Biochemist: The target is a DUF4183 domain-containing protein from Paenibacillus: MIQRYFFIPSIDVTLSEEWRLSAGQFTDDSGKTIERFQSVGKKGYYNLFINGVIQAGGLFDVSKDALYIKRTGTTILAGTPIIIESIKIKAYIV

The starting antibody Fv, numbered sequentially along each chain, is: VH: EVQLVESGGGLVQPGGSLRLSCAASGFTISYYQIHWVRQAPGKGLEWVASIYALYNIKYYADSVKGRFTISADTSKNTAYLQMNSLRAEDTAVYYCARPALYEYQTSLSLAYWGQGTLVTVSS VL: DIQMTQSPSSLSASVGDRVTITCRASQSIYNGLAWYQQKPGKAPKLLIYSVSRLQSGVPSRFSGSRSGTDFTLTISSLQPEDFATYYCQQIFEYPWTFGQGTKVEIK

A model of the two together, with the target as the first chain:
């Protein structure tokens, strides 16, 4: 099951330290704000896109309550779309 | 020239509904956030809702969640605020507003404003 | 929600006076602070964004500054056209919130 979450910062953010971005600031595909990110379990994963560019997995972490973007010293400009794709994998033996 | 023109205000009874329009000219509405900000008579400014139609991103103030719906129609270059279950405290002048152009401004502060439309909710 | 506490609620000053208006955020908002001017019967006008940057067409007598979560709008030499109500606003996180306003009256 794939879920997508969208956020657009209203100010420039310089990653001089880890940025914690609460799940409540994100919206889903229907445009509704969410409370928590979907858990993906042991076999699932998250993709993070900044301005349409996929980020290496070591540059961020996702919990049910927040996205954490590691400090890199770079600046994410206001208006830059930040998108999380959560991918939950279930396998059934038939 | 960037312009925003609100319309659709009027007198409505408590529990009633009203739809406000924000007609945009000089820019394509879907590429910018559109915000609704209201001001009750003699009171301060209150942010109400926003839409970024390009990404289908919407936010609402807690005071209006579940009662108001923001939307946009790209073919008419117009944003809307559908207001249902209206209450006396919703009485206000309603402004629509948008941020400045990104190429010379790195903040989404509200640079362009309409002249407002009055909504009165009264028995 | 982030509360924006603005002071004073009103003030009277003479043309030429230095006027300061303060706004305190209930938590860190980084540089996500704007100042607006509103005259009676008119829409708000953006004066300052990102704490201290002047919007195009705004006179240089207006300035903004920050100390922690305390933000200040300064008018260095008050002019007759500066009679208005001033609002701060945080845009760091939703819901966006305004201060309650400061009415500046000219003696």
């Amino acid at each position: 099951m794939i879920q997508r979450y969208f956020f657009i910062p209203s100010i420039d953010v310089t990653l001089s330290e880890e940025w914690r971005l609460s799940a409540g600031q994100f919206t889903d595909d229907s445009g509704k704000t969410i409370e928590r990110f979907q858990s993906v379990g042991k076999k699932g994963y998250y993709n993070l896109f900044i301005n349409g560019v996929i980020q290496a997995g070591g540059l961020f972490d996702v919990s049910k309550d927040a996205l954490y973007i590691k400090r890199t010293g770079t600046t994410i400009l206001a208006g830059t779309p930040i998108i999380i794709e959560s991918i939950k994998i279930k396998a059934y033996i038939v | 020239e960037v312009q925003l023109v609100e319309s659709g205000g009027g007198l409505v009874q408590p529990g009633g509904s009203l739809r406000l329009s924000c007609a945009a000219s000089g820019f394509t509405i879907s590429y910018y956030q559109i915000h609704w900000v209201r001001q009750a008579p003699g009171k301060g400014l209150e942010w109400v809702a926003s839409i970024y139609a390009l990404y289908n991103i919407k936010y609402y103030a807690d005071s209006v969640k579940g009662r108001f719906t923001i939307s946009a129609d790209t073919s008419k270059n117009t944003a809307y605020l559908q207001m249902n279950s209206l209450r006396a405290e919703d009485t206000a002048v309603y402004y629509c507003a948008r941020p400045a152009l990104y190429e010379y401004q790195t903040s989404l502060s509200l640079a362009y404003w309409g002249q407002g439309t009055l909504v009165t909710v009264s028995s | 929600d982030i509360q924006m506490t603005q002071s004073p609620s009103s003030l009277s000053a003479s043309v030429g006076d230095r006027v300061t208006i303060t706004c305190r955020a209930s938590q860190s908002i980084y540089n996500g602070l704007a100042w607006y001017q509103q005259k009676p019967g008119k829409a708000p006008k953006l004066l300052i964004y990102s704490v201290s940057r002047l919007q195009s067409g705004v006179p240089s007598r207006f300035s903004g500054s920050r100390s922690g979560t305390d933000f200040t709008l300064t008018i260095s030499s008050l002019q007759p056209e500066d009679f208005a109500t001033y609002y701060c606003q945080q845009i760091f996180e939703y819901p966006w919130t305004f201060g309650q306003g400061t009415k500046v009256e000219i003696k």

Where do they meet?

Structural biologist: Mainly at the target's loops. Heavy-chain Y52, Y55 and I57 gather around target I8, while heavy-chain T106 and L108 and light-chain I91 and F92 follow target S10 to D12. Heavy-chain Y59 and light-chain Y94 hydrogen-bond to target Q25. All structures and binding effects here are computed, not measured.

Biochemist: True or false: heavy-chain Y59->I with light-chain I91->P and F92->P raises predicted affinity.

Structural biologist: False; it falls sharply, and no reliable pose emerges. Heavy-chain Y59 bonded to target Q25's backbone and lay against T27 and T33, and isoleucine has no hydroxyl to offer. The prolines replace both light-chain residues covering target I11 and may distort their loop.

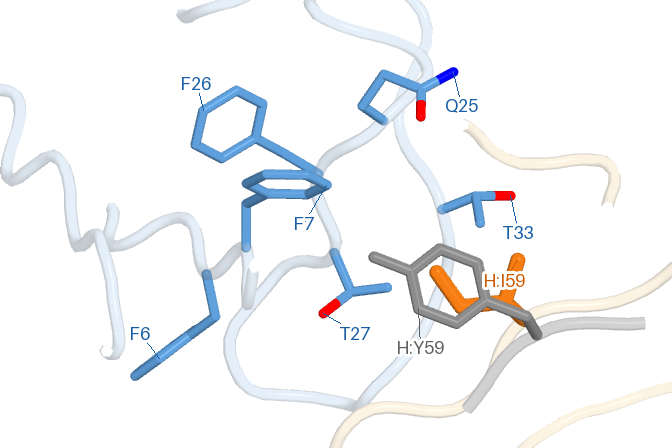
Heavy-chain Y59->I near target Q25, T27 and T33, with the old side chain gray, the new orange and target residues blue. Each close-up shows one of several predicted models, with close polar atoms joined by dashes; the discussion ignores those that don't recur across predictions.

Biochemist: Are heavy-chain I57->L and Y102->N likely to hurt the interaction?

Structural biologist: Yes, it is predicted to weaken, leaving the pose uncertain. Heavy-chain I57 nestled against target F6 and I8, where leucine's different branching may fit poorly. Heavy-chain Y102 only grazed target A78 and G79, but either substitution could be responsible.

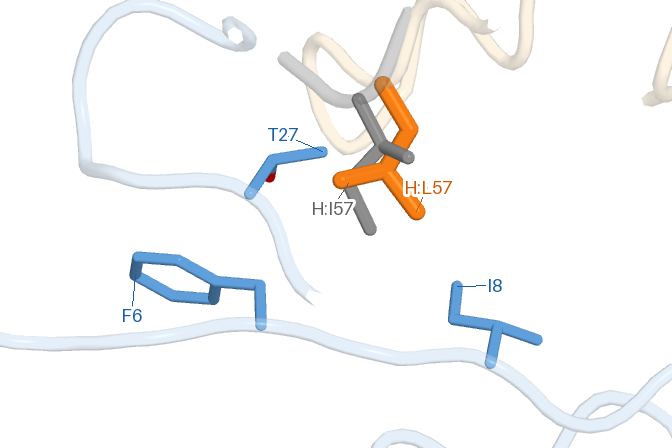
Heavy-chain I57->L beside target F6, I8 and T27.

Biochemist: Do heavy-chain Y55->V and L108->K with light-chain Y30->N cost us anything?

Structural biologist: No, predicted binding holds. Valine gives up most of the tyrosine's contact with target I8 and P81, but light-chain N30 reaches target V13 and bonds to T14's backbone, perhaps compensating. Heavy-chain K108 keeps leucine's backbone-to-backbone hydrogen bond with target S10, which needs no particular side chain.

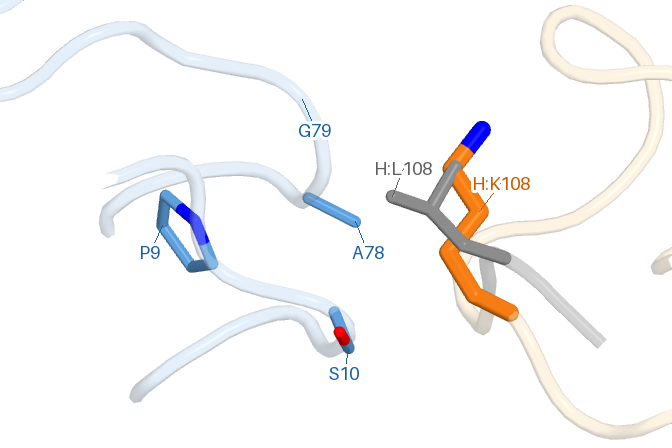
Heavy-chain L108->K near target S10 and A78.

Biochemist: How does binding shift, if at all, with heavy-chain S107->Y plus light-chain N31->M and Y94->F?

Structural biologist: Downward in the prediction, with no dependable pose. Heavy-chain S107 sat just off target S10 and A78, and light-chain N31 just off I11 and D12, so bulkier replacements may crowd them. Light-chain Y94 bonded to target Q25 through its backbone, which phenylalanine could also do.

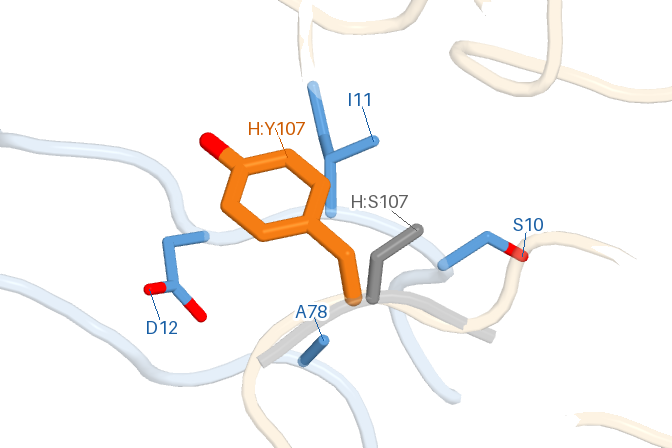
Heavy-chain S107->Y among target S10, I11, D12 and A78.

Biochemist: Do heavy-chain L108->V with light-chain N31->L and E93->T make the binder less effective?

Structural biologist: Yes, far less by prediction, and its placement is unclear. Heavy-chain L108 held target S10, whereas light-chain N31 and E93 merely brushed the target. Since position 108 accepted lysine, the old contacts don't single out a cause.

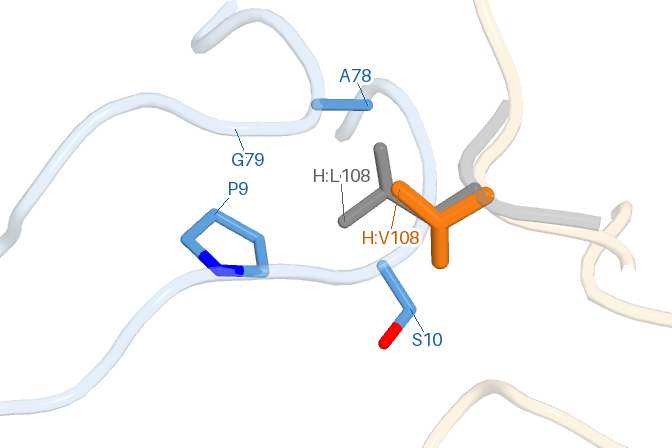
Heavy-chain L108->V near target S10 and A78.

Biochemist: Tighter or looser after heavy-chain Y52->P, Y55->D and K58->R?

Structural biologist: Much looser, as modelled, without a trustworthy pose. Both tyrosines rested on target I8. Proline may bend their loop, and aspartate brings charge to a hydrophobic patch. Heavy-chain K58 had little contact to lose.

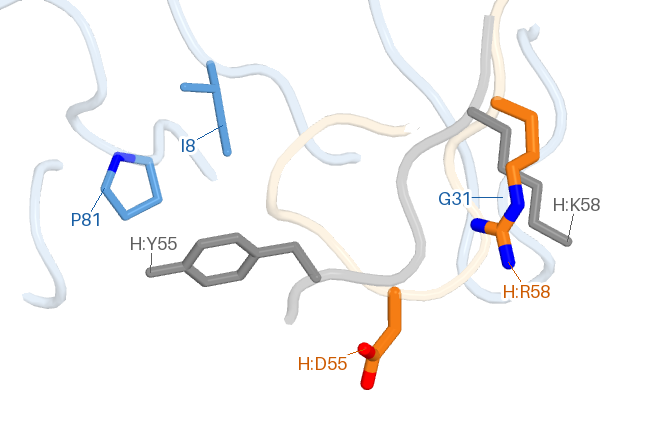
Heavy-chain Y55->D and K58->R laid onto the earlier pose, near target I8, G31 and P81.

Biochemist: True or false: heavy-chain Y52->H and Y55->S with light-chain G32->D boost predicted affinity.

Structural biologist: False; it drops steeply, and the pose is again unresolved. Smaller, polar residues probably cover target I8 poorly. Aspartate also adds bulk and charge beside target I11, where the light chain had only glycine.

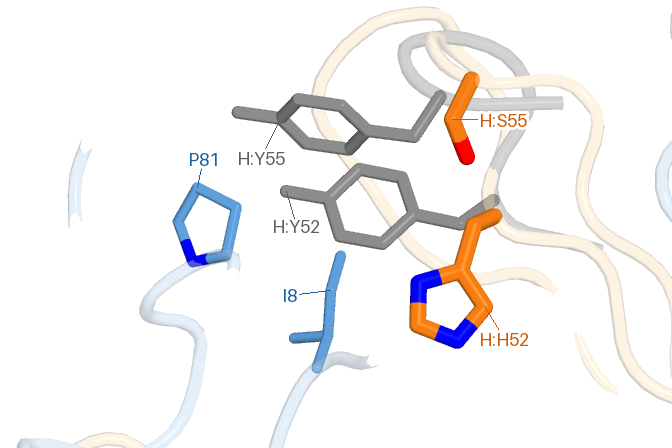
Heavy-chain Y52->H and Y55->S laid onto the earlier pose, by target I8 and P81.

Biochemist: Should heavy-chain Q33->F and light-chain E93->Y harm the interaction?

Structural biologist: No, they are predicted to help greatly, making this the working design. Heavy-chain F33 presses against target I8, which glutamine scarcely reached. Light-chain E93 only skimmed target Q25; tyrosine lies against L21 and Q25 and hydrogen-bonds to W19 and R20's backbone. Both rings plausibly bury more surface, though their shares aren't separable.

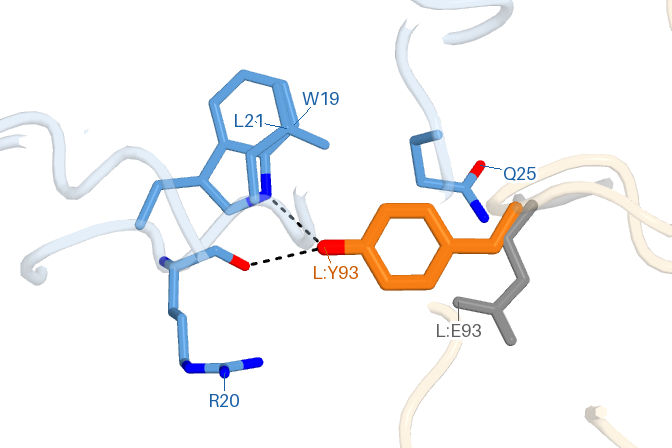
Light-chain E93->Y with target W19, R20, L21 and Q25.

Biochemist: Is any binding lost with heavy-chain L108->T and light-chain F92->T?

Structural biologist: The prediction stays about level, so we keep the working design. Heavy-chain T108 loses leucine's contact with target A78 but still bonds to S10's backbone. Light-chain T92 still touches target I11, suggesting a ring is optional there.

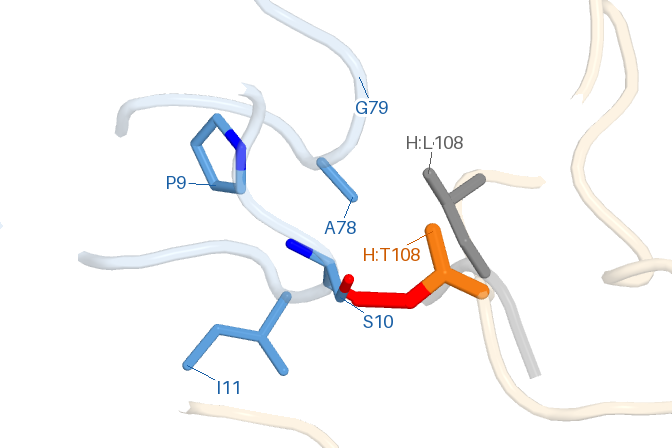
Heavy-chain L108->T near target S10, I11 and A78.

Biochemist: Which way does binding move with heavy-chain Y55->E and light-chain W96->T?

Structural biologist: Far downward in the model, and the pose shifts. Heavy-chain Y55 covered target F6, I8 and P81; glutamate finds no lasting contact, and heavy-chain F33 and I57 also leave I8. Charge probably suits this patch badly, though light-chain W96, which hardly touched the target, may have supported the loops.

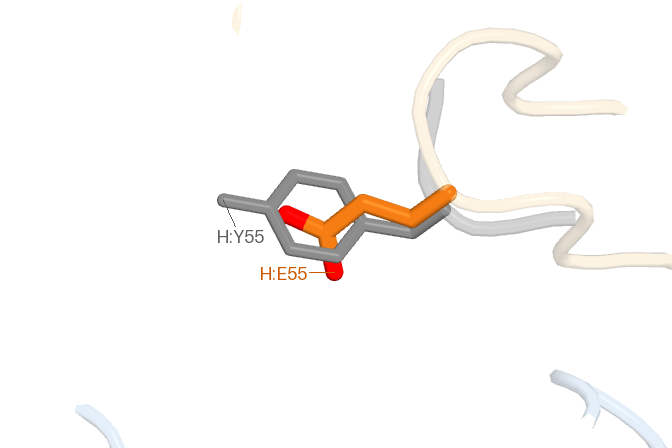
Heavy-chain Y55->E, with the old binder laid onto the new pose and no target residue close enough to draw.

Biochemist: Is the binder less effective with heavy-chain Y102->R and light-chain Y93->E?

Structural biologist: No, about equally effective by prediction, and neither is kept. Glutamate retains target Q25 but loses W19, R20 and L21, while heavy-chain R102 just grazes target G79. The contacts don't explain why binding holds, but light-chain Y93 appears replaceable in this combination.

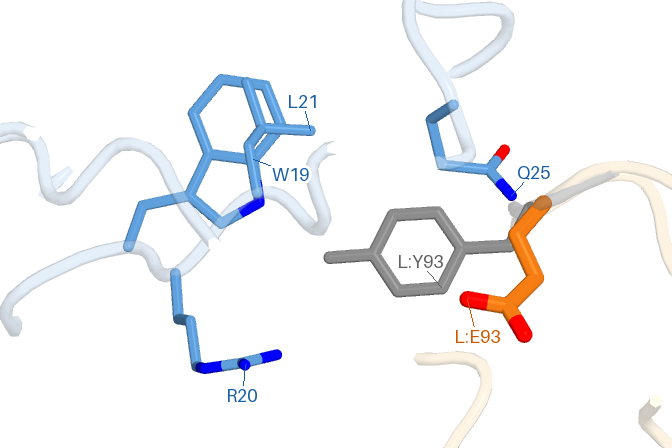
Light-chain Y93->E facing target W19, R20, L21 and Q25.

Biochemist: Tighter or looser with heavy-chain F33->E and T106->S plus light-chain Y93->E?

Structural biologist: Looser, the model says. Heavy-chain E33 abandons target I8, while heavy-chain S106 preserves the backbone bond to target D12. Light-chain E93 sheds the same contacts as in the previous variant, which held level, so I suspect the lost phenylalanine.

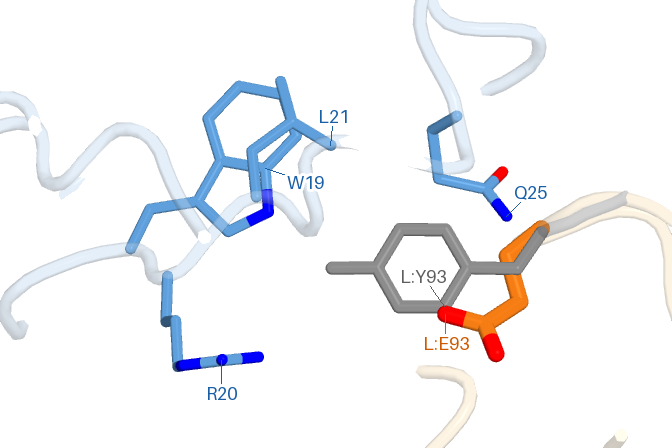
Light-chain Y93->E in this variant, near target W19, R20, L21 and Q25.

Biochemist: True or false: heavy-chain E103->R with light-chain Y30->R and N31->S improves predicted affinity.

Structural biologist: True, and this becomes the working design. Light-chain Y30 only brushed target I11; arginine lies along V13 and bonds to T14's backbone, with acidic E17 nearby. Light-chain S31 stays peripheral and heavy-chain R103 has no stable contact, though its charge may suit this acidic target. Asparagine at light-chain 30 made similar contacts without a net gain, so credit remains uncertain.

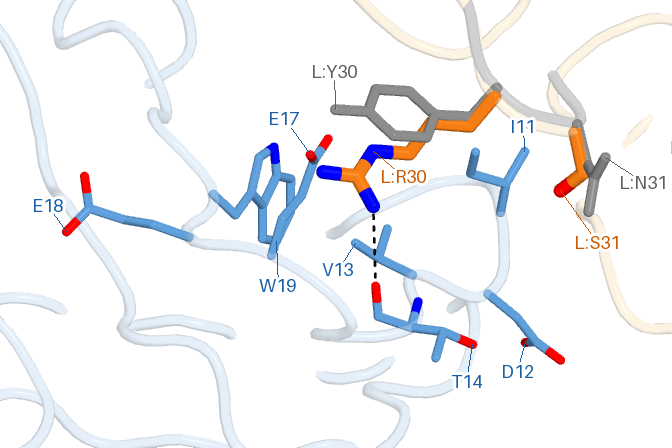
Light-chain Y30->R and N31->S near target D12, V13, T14 and E17.

Biochemist: Would heavy-chain L108->A with light-chain R30->L and Y94->F hurt?

Structural biologist: Yes, predicted binding weakens. Light-chain L30 still meets target V13, but its side chain cannot bond to T14, a plausible cause. Heavy-chain A108 and light-chain F94 retain their backbone bonds to target S10 and Q25, respectively.

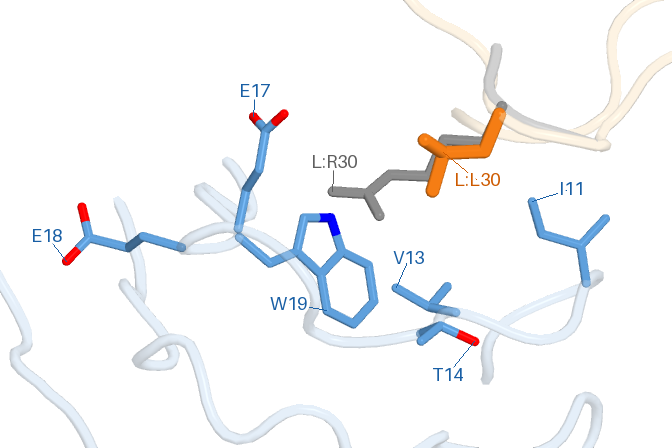
Light-chain R30->L near target V13, T14 and E17.

Biochemist: Do we pay anything for heavy-chain Y31->D, Y52->F and N56->S?

Structural biologist: No, computed binding is about unchanged, and the working design stays. Heavy-chain F52 still covers target I8, so the hydroxyl seems dispensable, and position 31 remains out of contact. Serine loses asparagine's bond to target D29, perhaps offset as heavy-chain R103 reaches target N51 and G79 and heavy-chain Y104 reaches L77.

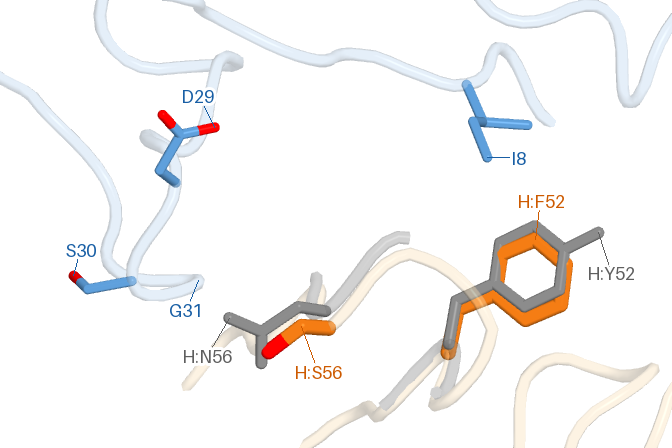
Heavy-chain N56->S and Y52->F near target I8, D29, S30 and G31.

Biochemist: How does binding respond to heavy-chain L101->Y, Y102->R and Q105->G?

Structural biologist: It shifts upward in the prediction, and we carry all three forward. Only position 102 even grazes the target, before or after. Their heavy-chain neighbors gain instead: R103 bonds to target N51 and touches G79, and Y104 rests on L77. Glycine may help the loop settle, but the previous variant gained those contacts without improving, so they are an incomplete explanation.

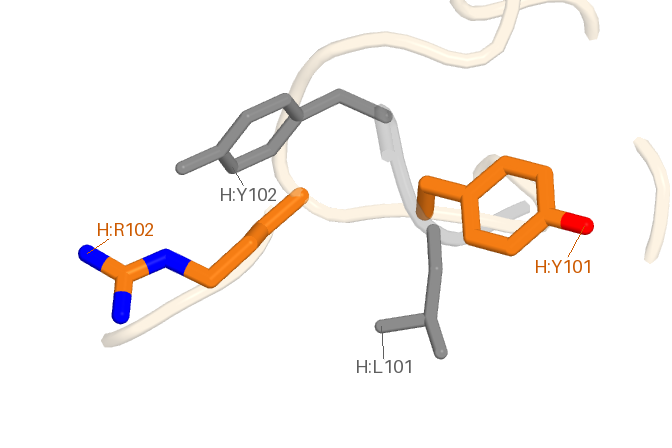
Heavy-chain Y102->R and L101->Y, with the old binder laid onto the new pose and no target residue close enough to draw.

Biochemist: Do heavy-chain Y52->G and Y104->F with light-chain G32->N leave it less effective?

Structural biologist: Yes, drastically so in the model, with no credible pose. Glycine strips a ring from target I8, and asparagine may crowd target I11. Heavy-chain F104 seems milder, since it could in principle keep tyrosine's contact with target L77 and backbone bond to A78.

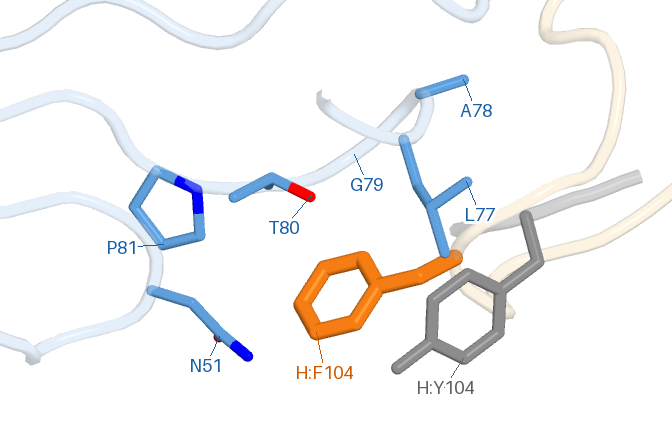
Heavy-chain Y104->F near target N51, L77 and A78.

Biochemist: Tighter or looser after heavy-chain L108->A with light-chain R30->G and Y94->P?

Structural biologist: Far looser, by prediction. Glycine forfeits arginine's contacts with target V13 and T14 and a salt bridge to E17. Proline, which lacks a backbone NH, loses the bond to target Q25. Heavy-chain A108 now leaves target S10, which it held in an earlier variant, suggesting wider disruption.

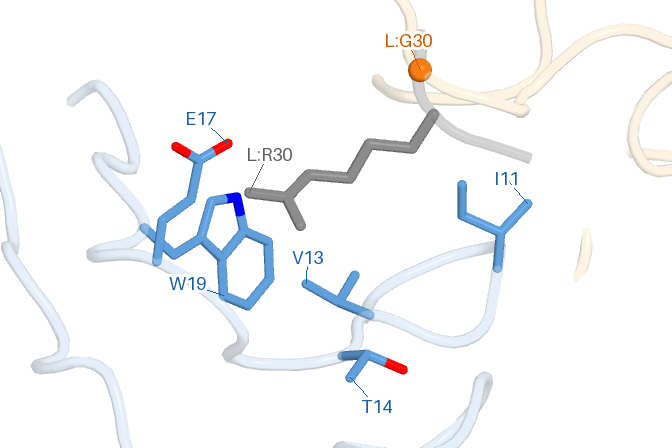
Light-chain R30->G near target V13, T14 and E17.

Biochemist: Which design is best overall?

Structural biologist: The one with heavy-chain Q33->F, L101->Y, Y102->R, E103->R and Q105->G, plus light-chain Y30->R, N31->S and E93->Y. It is predicted to bind far better than the start, with a confidently modelled interface: VH: EVQLVESGGGLVQPGGSLRLSCAASGFTISYYFIHWVRQAPGKGLEWVASIYALYNIKYYADSVKGRFTISADTSKNTAYLQMNSLRAEDTAVYYCARPAYRRYGTSLSLAYWGQGTLVTVSS VL: DIQMTQSPSSLSASVGDRVTITCRASQSIRSGLAWYQQKPGKAPKLLIYSVSRLQSGVPSRFSGSRSGTDFTLTISSLQPEDFATYYCQQIFYYPWTFGQGTKVEIK

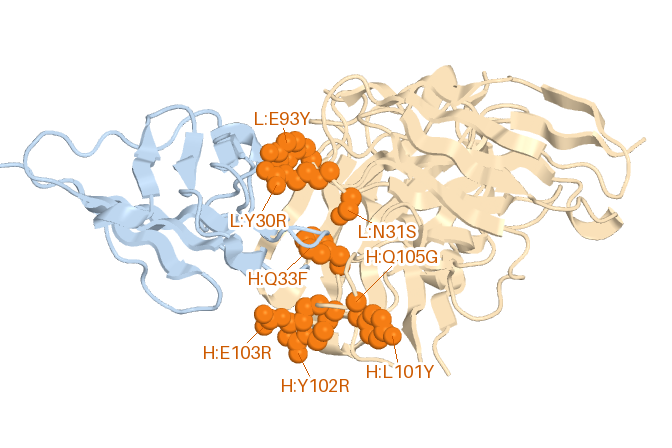
The final complex, target pale blue and binder pale orange, with side chains that differ from the start as orange spheres.

Biochemist: So what does this target want from a binder?

Structural biologist: The predictions favor hydrophobic cover over target F6, I8 and P81, from rings at heavy-chain 33, 52 and 55 and isoleucine at 57, although valine at 55 is tolerated in one combination. They favor backbone hydrogen bonds from heavy-chain 104, 106 and 108 to target A78, D12 and S10, and from light-chain 94 to Q25, which heavy-chain Y59 also holds. Light-chain 91 and 92 cover target I11.

Around that core, the best model has light-chain R30 reaching target T14 and E17, light-chain Y93 spanning target W19 to Q25, and heavy-chain R103 bonding to target N51 and T80.

Since substitutions always come in groups, individual roles remain inferences. Still, the predictions argue against acidic residues facing target I8, losing the ring at heavy-chain 52, enlarging light-chain G32, and introducing proline into the contacting loops.